A binder to this site on RidA, an enamine deaminase from Nocardiaceae, faces a mixed chemical surface. Small helical alanines lie among charged side chains, and the surrounding loops carry both acids and bases. Covering such a surface strips water from polar groups, which then need new partners.

All structures and binding effects described here were computed, and none has been tested by experiment.

Target sequence: MSITAANVNGIADAQSPYPAYVQDQQNIYVSGQVAFDDDGNIVGEGDPAKQTEVAIDRLARVLAAAGSDLDHVVSTTVYLTSADFGSEMNRVWRKKFGQHRPARATVIAGLLDDRLMVEITAIAVAFTKDSE

Starting antibody Fv: VH: EVQLVQSGAEVKKPGSSVKVSCKASGGNFGIYAFSWVRQAPGQGLEWMGGILIANKKTNYAQKFQGRVTITADESTSTAYMELSSLRSEDTAVYYCARMALGVSSSSDSSISWGQGTLVTVSS VL: NFMLTQPHSVSESPGKTVTISCTRSSGSISYHYIYWYQQRPGSAPTTVIYRDSNRPSGVPDRFSGSIDSSSNSASLTISGLKTEDEADYYCQSINRPSIISVFGGGTKLTVL

Folding the sequences together gives this model.
């Protein structure tokens, strides 16, 4: 039995206090994703739809590295800094997840930079179409 | 719309190497995998290998193991394929192909193809 | 270590339906996602089916993909054939997440 932690280019590196994800067997625990570009600059200031889009794209990038995808996300938590952002977040969410509907908690919380509006954590399972 | 633009045609001598580039415009480069596929004149498509951008992991077809090296430069959104110890039978059109990983299956993110790069190996 | 076998050629009349098979030699066809490509002479391939049965934006709904586990094969079906559908068609099996893959030998479709 092993628990592995992994970095992902543009998301986490050796200096980060957390990895991009931790994997325990088939379970993949993705660190919280916010609207950063690859250099760590915040994008989409004042735009909750854009920040949701970027956060989900970063989630997808981590899942790709971990051998998973958005269809295999089981559980999520969405942190919004205001309830007013819910409808725009949901619109982007539906576009990105398509027919898949992972479990979700949505809560109002402060984030570590007051320009951030959305943070998303996720638990996924590794994709295995079939054994060989 | 995503475009994959490959470097221009090359004429090479046997025993030399070639390095073909594939520049991606638009999109989130880090969610993609890039494959290299070749097609000899009058022949079918042949998978050579690929790279997963998020962790830079590579896999190569056994036929090309030891002769092919696939790399990527995230800062320029460019994938590369280098084939060494060229022989006349390596004359082919070389394609890059890009697929999104990590996205939903309902996303319209099918495989995109570059325009192809003709590599001619002749003495 | 497996092969994907396609018929070398198929032909059919405009307005009719053609099915191009892609049969896996060992292991289950369901192990990997199947992709289908159209290639006209002198052109790069274009994707017509991804992940077994999905159509990219811009591909007409007369193109469909399916998996048949009993025959260990994938199929590309083109209904309402048009002369513009005349091309070579390839299937590809792509393993995820490794992206290790295998192409079928290709099928030349002639529309008479």
């Amino acid at each position: 039995m092993s628990i592995t932690a992994a970095n992902v280019n543009g998301i986490a590196d050796a200096q980060s206090p957390y990895p991009a994800y931790v994997q325990d067997q088939q379970n993949i625990y993705v660190s919280g994703q916010v609207a950063f570009d690859d250099d760590g600059n915040i994008v989409g200031e004042g735009d909750p739809a854009k920040q949701t889009e970027v956060a989900i794209d970063r989630l997808a990038r981590v899942l790709a590295a971990a051998g998973s995808d958005l269809d295999h996300v089981v559980s999520t938590t969405v942190y919004l800094t205001s309830a007013d952002f819910g409808s725009e977040m949901n619109r982007v969410w539906r576009k990105k997840f398509g027919q898949h509907r992972p479990a979700r908690a949505t809560v109002i919380a402060g984030l570590l930079d007051d320009r951030l509006m959305v943070e998303i954590t996720a638990i996924a399972v590794a994709f295995t179409k079939d054994s060989e | 719309e995503v475009q994959l633009v490959q470097s221009g045609a090359e004429v090479k001598k046997p025993g030399s190497s070639v390095k073909v580039s594939c520049k991606a415009s638009g999109g989130n480069f880090g969610i993609y995998a890039f494959s290299w596929v070749r097609q000899a004149p009058g022949q079918g498509l042949e998978w050579m290998g690929g790279i997963l951008i998020a962790n830079k992991k590579t896999n190569y077809a056994q036929k090309f193991q030891g002769r092919v090296t696939i790399t990527a430069d995230e800062s320029t959104s460019t994938a590369y394929m280098e084939l060494s110890s060229l022989r006349s039978e390596d004359t082919a059109v070389y394609y890059c192909a890009r697929m999104a990983l990590g996205v939903s299956s309902s996303s319209d993110s099918s495989i995109s193809w570059g325009q192809g790069t003709l590599v001619t190996v002749s003495s | 270590n497996f092969m994907l076998t396609q018929p070398h050629s198929v032909s059919e009349s405009p307005g009719k339906t053609v099915t191009i098979s892609c049969t896996r030699s060992s292991g289950s066809i369901s192990y990997h996602y199947i992709y289908w490509y159209q290639q006209r002479p002198g052109s790069a391939p274009t994707t017509v089916i991804y992940r077994d049965s999905n159509r990219p934006s811009g591909v007409p709904d007369r193109f469909s993909g399916s998996i048949d586990s009993s025959s260990n094969s994938a199929s590309l079906t083109i209904s309402g054939l048009k002369t513009e559908d005349e091309a070579d068609y390839y299937c590809q099996s792509i393993n995820r997440p490794s992206i290790i893959s295998v192409f079928g030998g290709g099928t030349k479709l002639t529309v008479l």

Numbering is sequential along each chain and follows no antibody convention. Each variant was made from the best design so far, called the parent, and compared with it.

## Light-chain P97R

Light-chain P97, in CDR-L3, rested against target G67. The P97R variant was predicted to bind better and became the parent.

Arginine kept that packing and added a hydrogen bond to the G67 backbone. Proline has no hydrogen to donate, so this bond plausibly explained the gain, which came even as light-chain S30 and H32 lost backbone bonds to target K129.

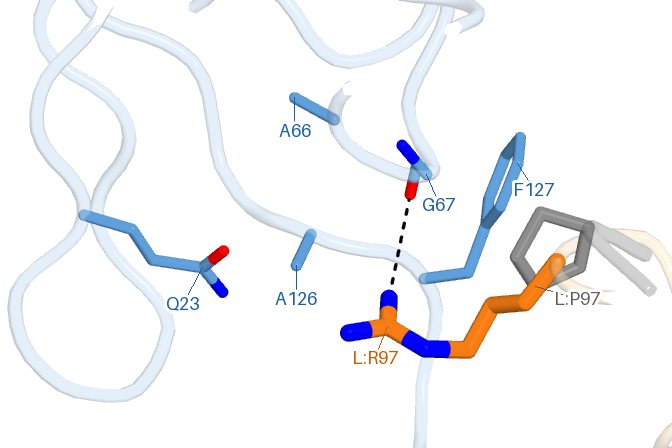
Light-chain P97R near target G67 and F127, with the old side chain gray, the new one orange and target residues blue. Throughout, dashed lines are the polar contacts of just the one model drawn; a bond that most other predictions lack is treated as absent in the text.

## Heavy-chain N55R+S106I

Heavy-chain N55, in CDR-H2, lay against target A65, while S106, in CDR-H3, only grazed target F97, G98 and Q99. The computed verdict on N55R+S106I was reduced binding, so the parent stayed.

R55 added hydrogen bonds to target Y21 and the A65 backbone, and I106 merely brushed G98. These contacts did not explain the decline, and neither mutation was tested alone.

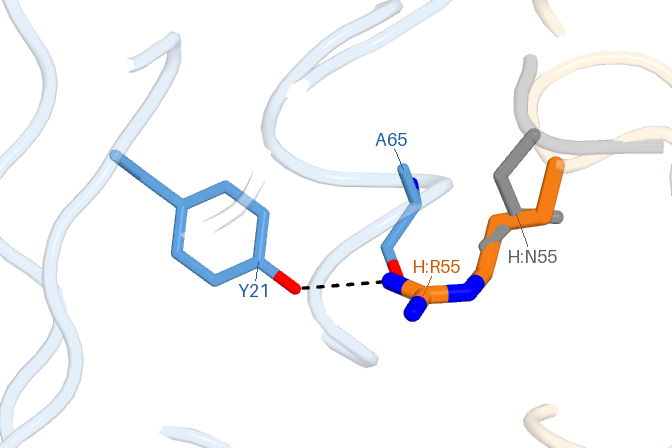
Heavy-chain N55R with target Y21 and A65.

## Heavy-chain I31H+K56G

Heavy-chain I31, in CDR-H1, packed against target R61, and K56, in CDR-H2, scarcely reached target N9. The model estimated that I31H+K56G boosted binding, and both mutations were carried forward.

H31 lay across target D57, A60 and R61 and hydrogen-bonded to the D57 backbone, while G56 remained marginal. The light chain also regained contacts with target K129. A ring that can both pack and donate a hydrogen bond may suit this partly polar helix, though its contribution could not be separated from that of K56G.

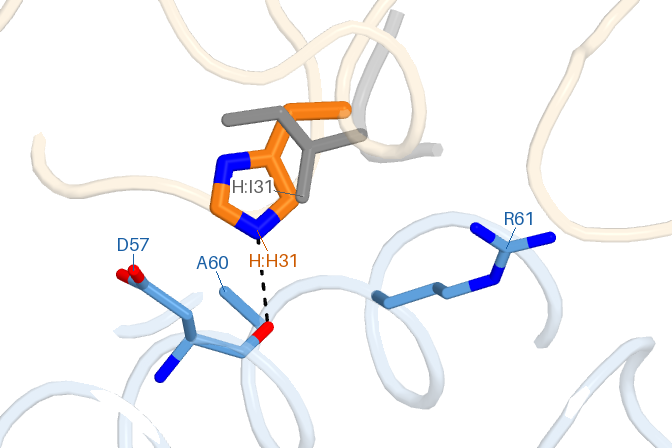
Heavy-chain I31H with target D57, A60 and R61.

## Heavy-chain A54D

Heavy-chain A54, in CDR-H2, sat against target R61 and A65 and shared a backbone hydrogen bond with N9. The prediction classed A54D as strongly destabilizing for binding.

The variant could not be placed reliably on the target, so its contacts were unknown. Alanine probably occupied a space too tight for a carboxylate and its water, even with an arginine nearby.

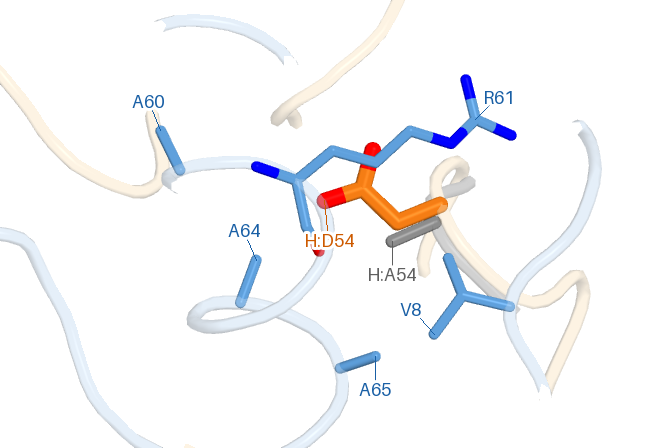
Heavy-chain A54D, laid onto the parent's pose, with target V8, A60, R61, A64 and A65.

## Light-chain I94T

Light-chain I94, in CDR-L3, made only glancing contact with target D130. According to the prediction, the I94T variant bound far worse than the parent.

T94 held no consistent contact with the target. Light-chain S30 and Y33 let go of target K129, and heavy-chain A54 of R61. Isoleucine may have supported the binder's own loops, although the contacts alone did not establish why the penalty was so large.

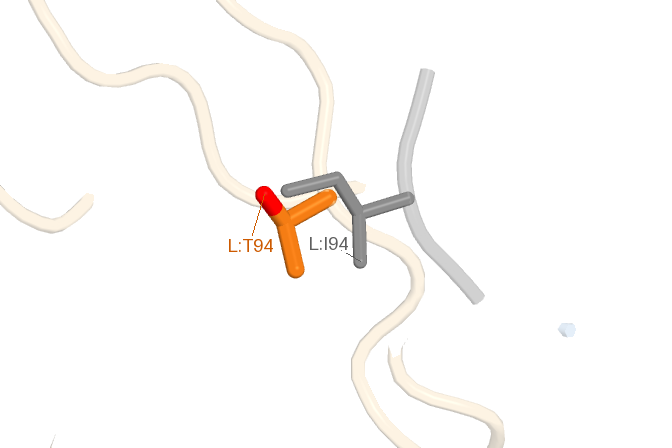
Light-chain I94T, with no target residue near enough to draw.

## Heavy-chain S105R

Heavy-chain S105, in CDR-H3, hydrogen-bonded to target D71 through both backbone and side chain. The S105R variant was predicted to bind worse.

Arginine kept the backbone bond, packed against D71 and formed a salt bridge with it, while light-chain S30 lost its bond to target K129. Ordering and dehydrating a long charged side chain may have cost more than the salt bridge returned.

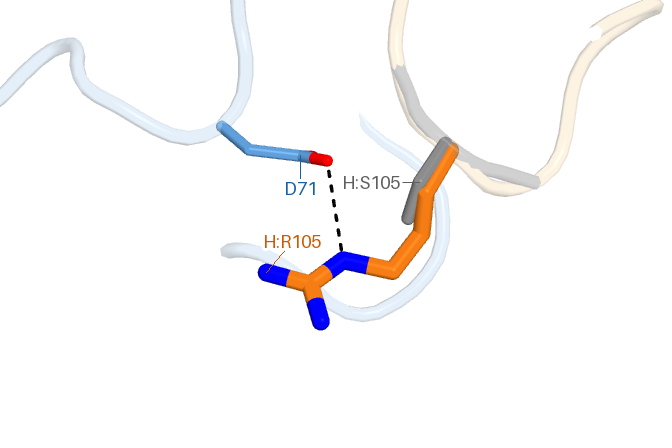
Heavy-chain S105R with target D71.

## Light-chain R96Y

Light-chain R96, in CDR-L3, formed salt bridges with target D69 and D130, leaned on F127 and made a backbone hydrogen bond to D130. The modelled verdict on R96Y was greatly reduced binding.

No trustworthy bound arrangement emerged. Tyrosine could in principle pack against phenylalanine, but it offers no positive charge to the neighboring acids, which was the likely problem.

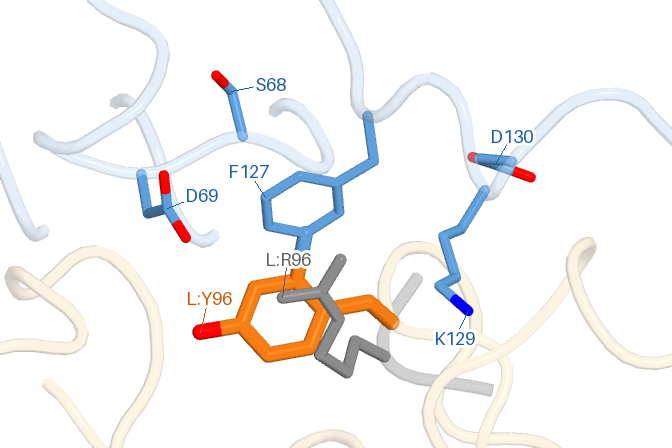
Light-chain R96Y with target D69, F127, K129 and D130.

## Heavy-chain I53D+S105K

Heavy-chain I53, in CDR-H2, lightly touched target N9 and R61, and S105 was hydrogen-bonded to target D71. The model estimated that I53D+S105K sharply diminished binding.

D53 made a backbone bond to N9, while K105 retained only its backbone bond to D71. Heavy-chain N55 and S104 lost their packing against target A65 and F97, respectively. Either mutation could have unsettled its loop.

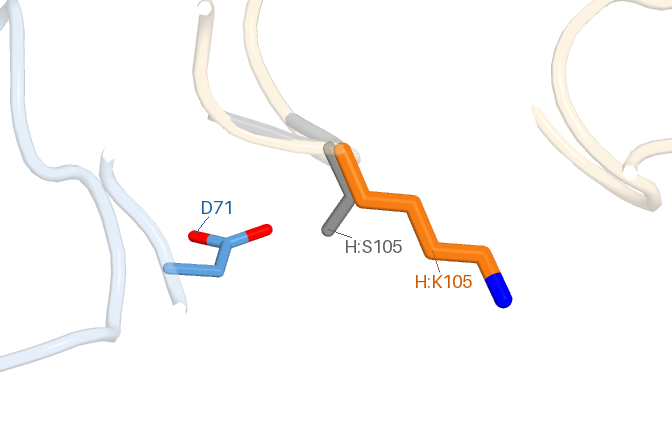
Heavy-chain S105K with target D71.

## Light-chain Y31D

In the parent, light-chain Y31 of CDR-L1 only skimmed target K129 and D130. The calculation classed Y31D as stabilizing for binding, and this variant became the parent.

D31 formed a backbone-to-backbone hydrogen bond with target D130, and light-chain R97 also bonded to the D130 backbone. Meanwhile, light-chain D52 lost its salt bridge to target K129, and heavy-chain S104 its bond to target D71. The new aspartate made no salt bridge itself, so the benefit may have come from a smaller residue letting the backbones meet.

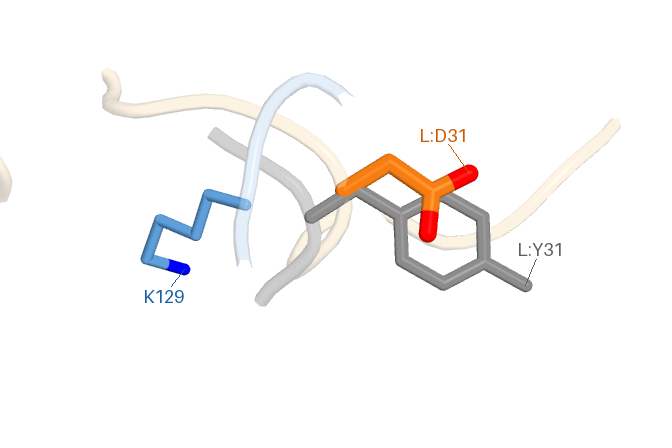
Light-chain Y31D with target K129.

## Heavy-chain H31K

Heavy-chain H31 covered target D57, A60 and R61 and bonded to the D57 backbone. According to the prediction, the H31K variant bound much worse than the parent.

Lysine formed a salt bridge with D57 and still touched R61, but it gave up the backbone bond and the A60 packing, and it brought positive charge near target K96. Poorer fit and repulsion probably outweighed the ion pair.

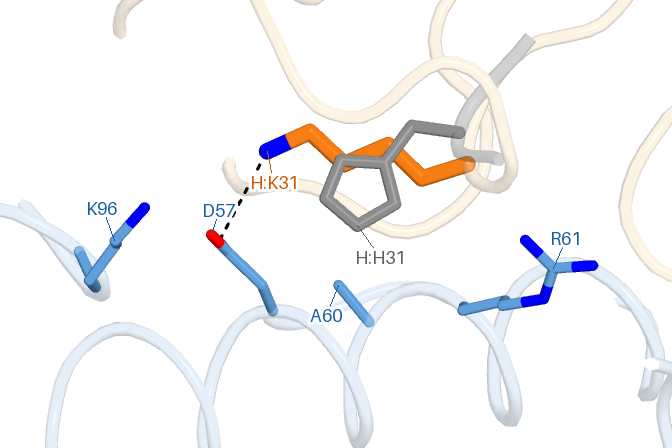
Heavy-chain H31K with target D57, A60, R61 and K96.

## Light-chain S30Q+Y33E

These CDR-L1 residues both engaged target K129, S30 by a backbone hydrogen bond and Y33 by packing. The S30Q+Y33E variant was predicted to bind far worse.

Neither new residue stayed in contact with the target, and light-chain D31 lost its bond to target D130. The loop seemed to have loosened its hold, with glutamate failing to pair with the lysine, but the blame could not be divided between the mutations.

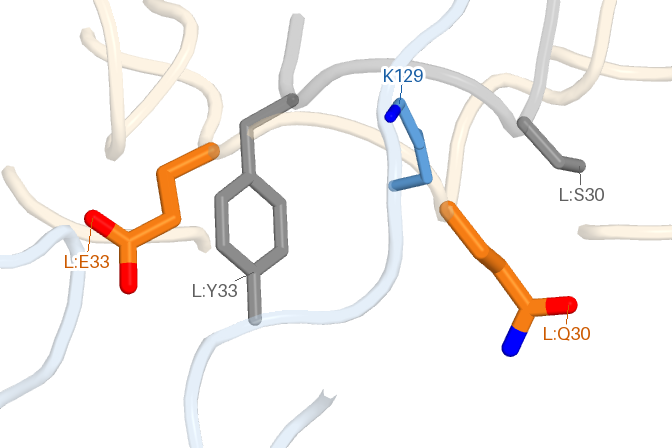
Light-chain S30Q+Y33E with target K129.

## Heavy-chain A54Y

Heavy-chain A54 still nestled against target R61 and A65, its backbone paired with that of N9. The computed verdict on A54Y was severely reduced binding.

Tyrosine kept a backbone bond to N9 but packed against A64 and A65, and heavy-chain H31 lost its hold on target D57 and A60. The ring likely displaced the binder along the helix. Together with A54D, this suggested a position with little spare room.

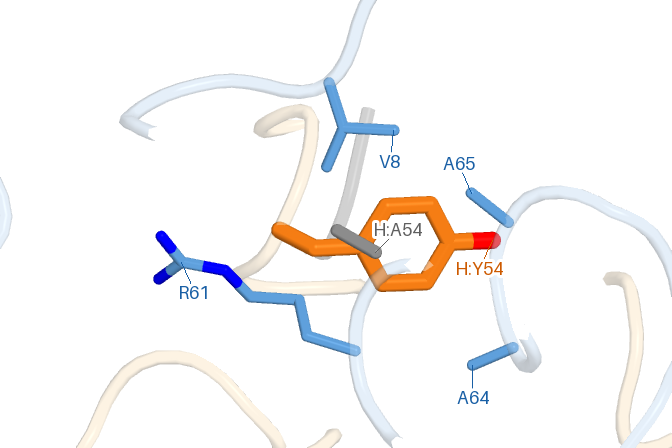
Heavy-chain A54Y with target V8, R61, A64 and A65.

## Heavy-chain S105K + light-chain H32D

Heavy-chain S105 hydrogen-bonded to target D71, as light-chain H32, in CDR-L1, did to target D130. The model estimated that S105K+H32D greatly diminished binding.

K105 again kept only the backbone bond, and D32 placed a negative charge beside D130. Both the missing hydroxyl and the repulsion were plausible causes, and neither was isolated.

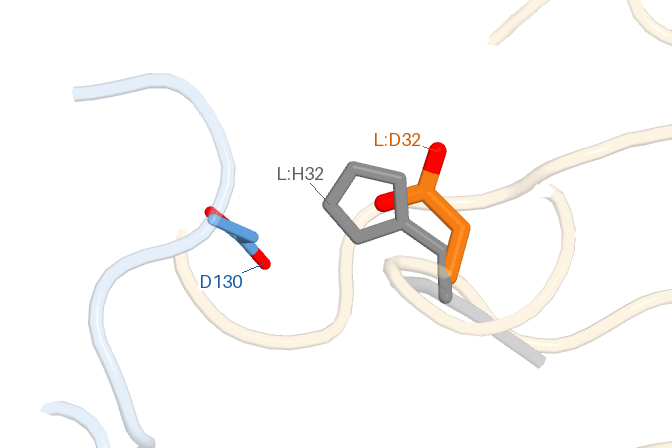
Light-chain H32D with target D130, the parent laid onto the variant's pose.

## Heavy-chain L101F

Heavy-chain L101, in CDR-H3, pressed against target A64. The prediction classed L101F as destabilizing for binding.

Despite its size, phenylalanine only grazed target A60 and A64. The binder also lost backbone pairings with target N9 and D130 and packing against F97. A rigid, flat ring probably fitted this patch less well than branched leucine.

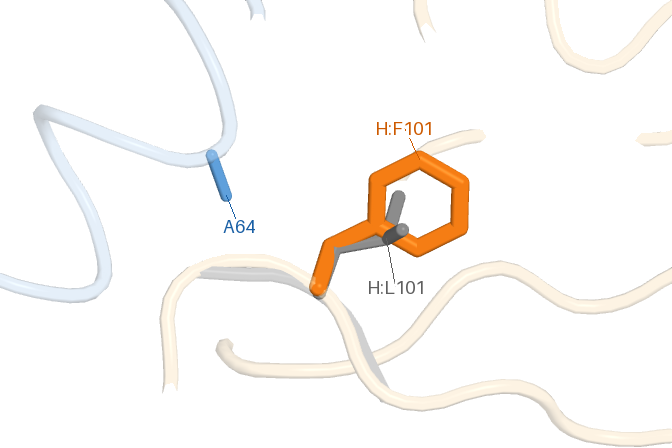
Heavy-chain L101F with target A64.

## Heavy-chain G102A + light-chain S30G

Heavy-chain G102, in CDR-H3, paired with the backbone of target L70, and light-chain S30 made a backbone bond to target K129. According to the prediction, the G102A+S30G variant bound far worse than the parent.

Both bonds survived. A102 packed against target A60 and A64, while heavy-chain L101 lost contact with A64. The added methyl may have crowded out the leucine, or glycine may have made CDR-L1 too flexible.

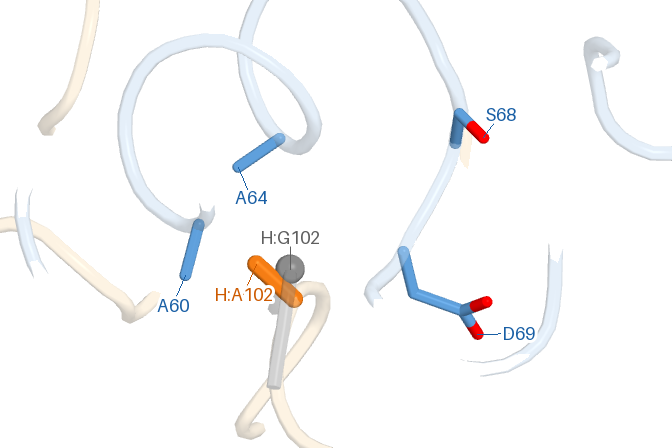
Heavy-chain G102A with target A60, A64, S68 and D69.

## What the predictions favor

The best design carried heavy-chain I31H+K56G and light-chain Y31D+P97R. It was predicted to bind far better than the start, with a confidently modelled interface.

Final sequence: VH: EVQLVQSGAEVKKPGSSVKVSCKASGGNFGHYAFSWVRQAPGQGLEWMGGILIANGKTNYAQKFQGRVTITADESTSTAYMELSSLRSEDTAVYYCARMALGVSSSSDSSISWGQGTLVTVSS VL: NFMLTQPHSVSESPGKTVTISCTRSSGSISDHYIYWYQQRPGSAPTTVIYRDSNRPSGVPDRFSGSIDSSSNSASLTISGLKTEDEADYYCQSINRRSIISVFGGGTKLTVL

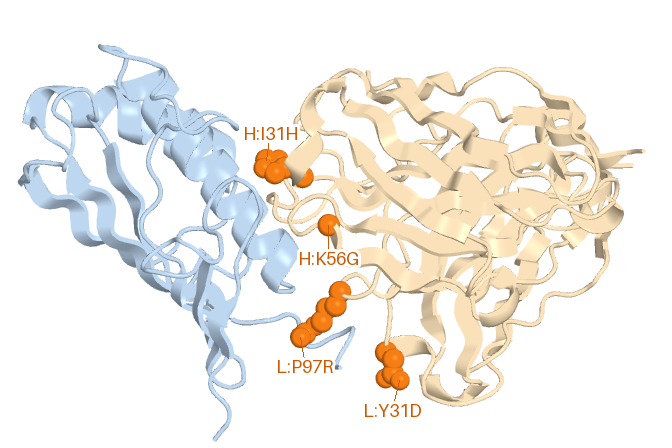
The final complex, with the target pale blue, the binder pale orange and side chains that differ from the start as orange spheres.

Along the target helix from D57 to A65, the predictions favor close fit by the heavy chain: histidine at 31, a small alanine at 54 and leucine at 101. Beside target L70 and D71, they favor serine at heavy-chain 105 and, less certainly, glycine at 102.

Around target F127 to E132, they favor light-chain arginines at 96 and 97 and an aspartate at 31 that pairs through its backbone. They also support keeping light-chain I94 despite its slight contact, and tentatively S30, H32 and Y33, which were changed only in combination.

The modelled results argue against bulky rings facing the helical alanines, like charges near target K96 or D130, and trading a well-placed hydrogen bond for a long side chain's salt bridge.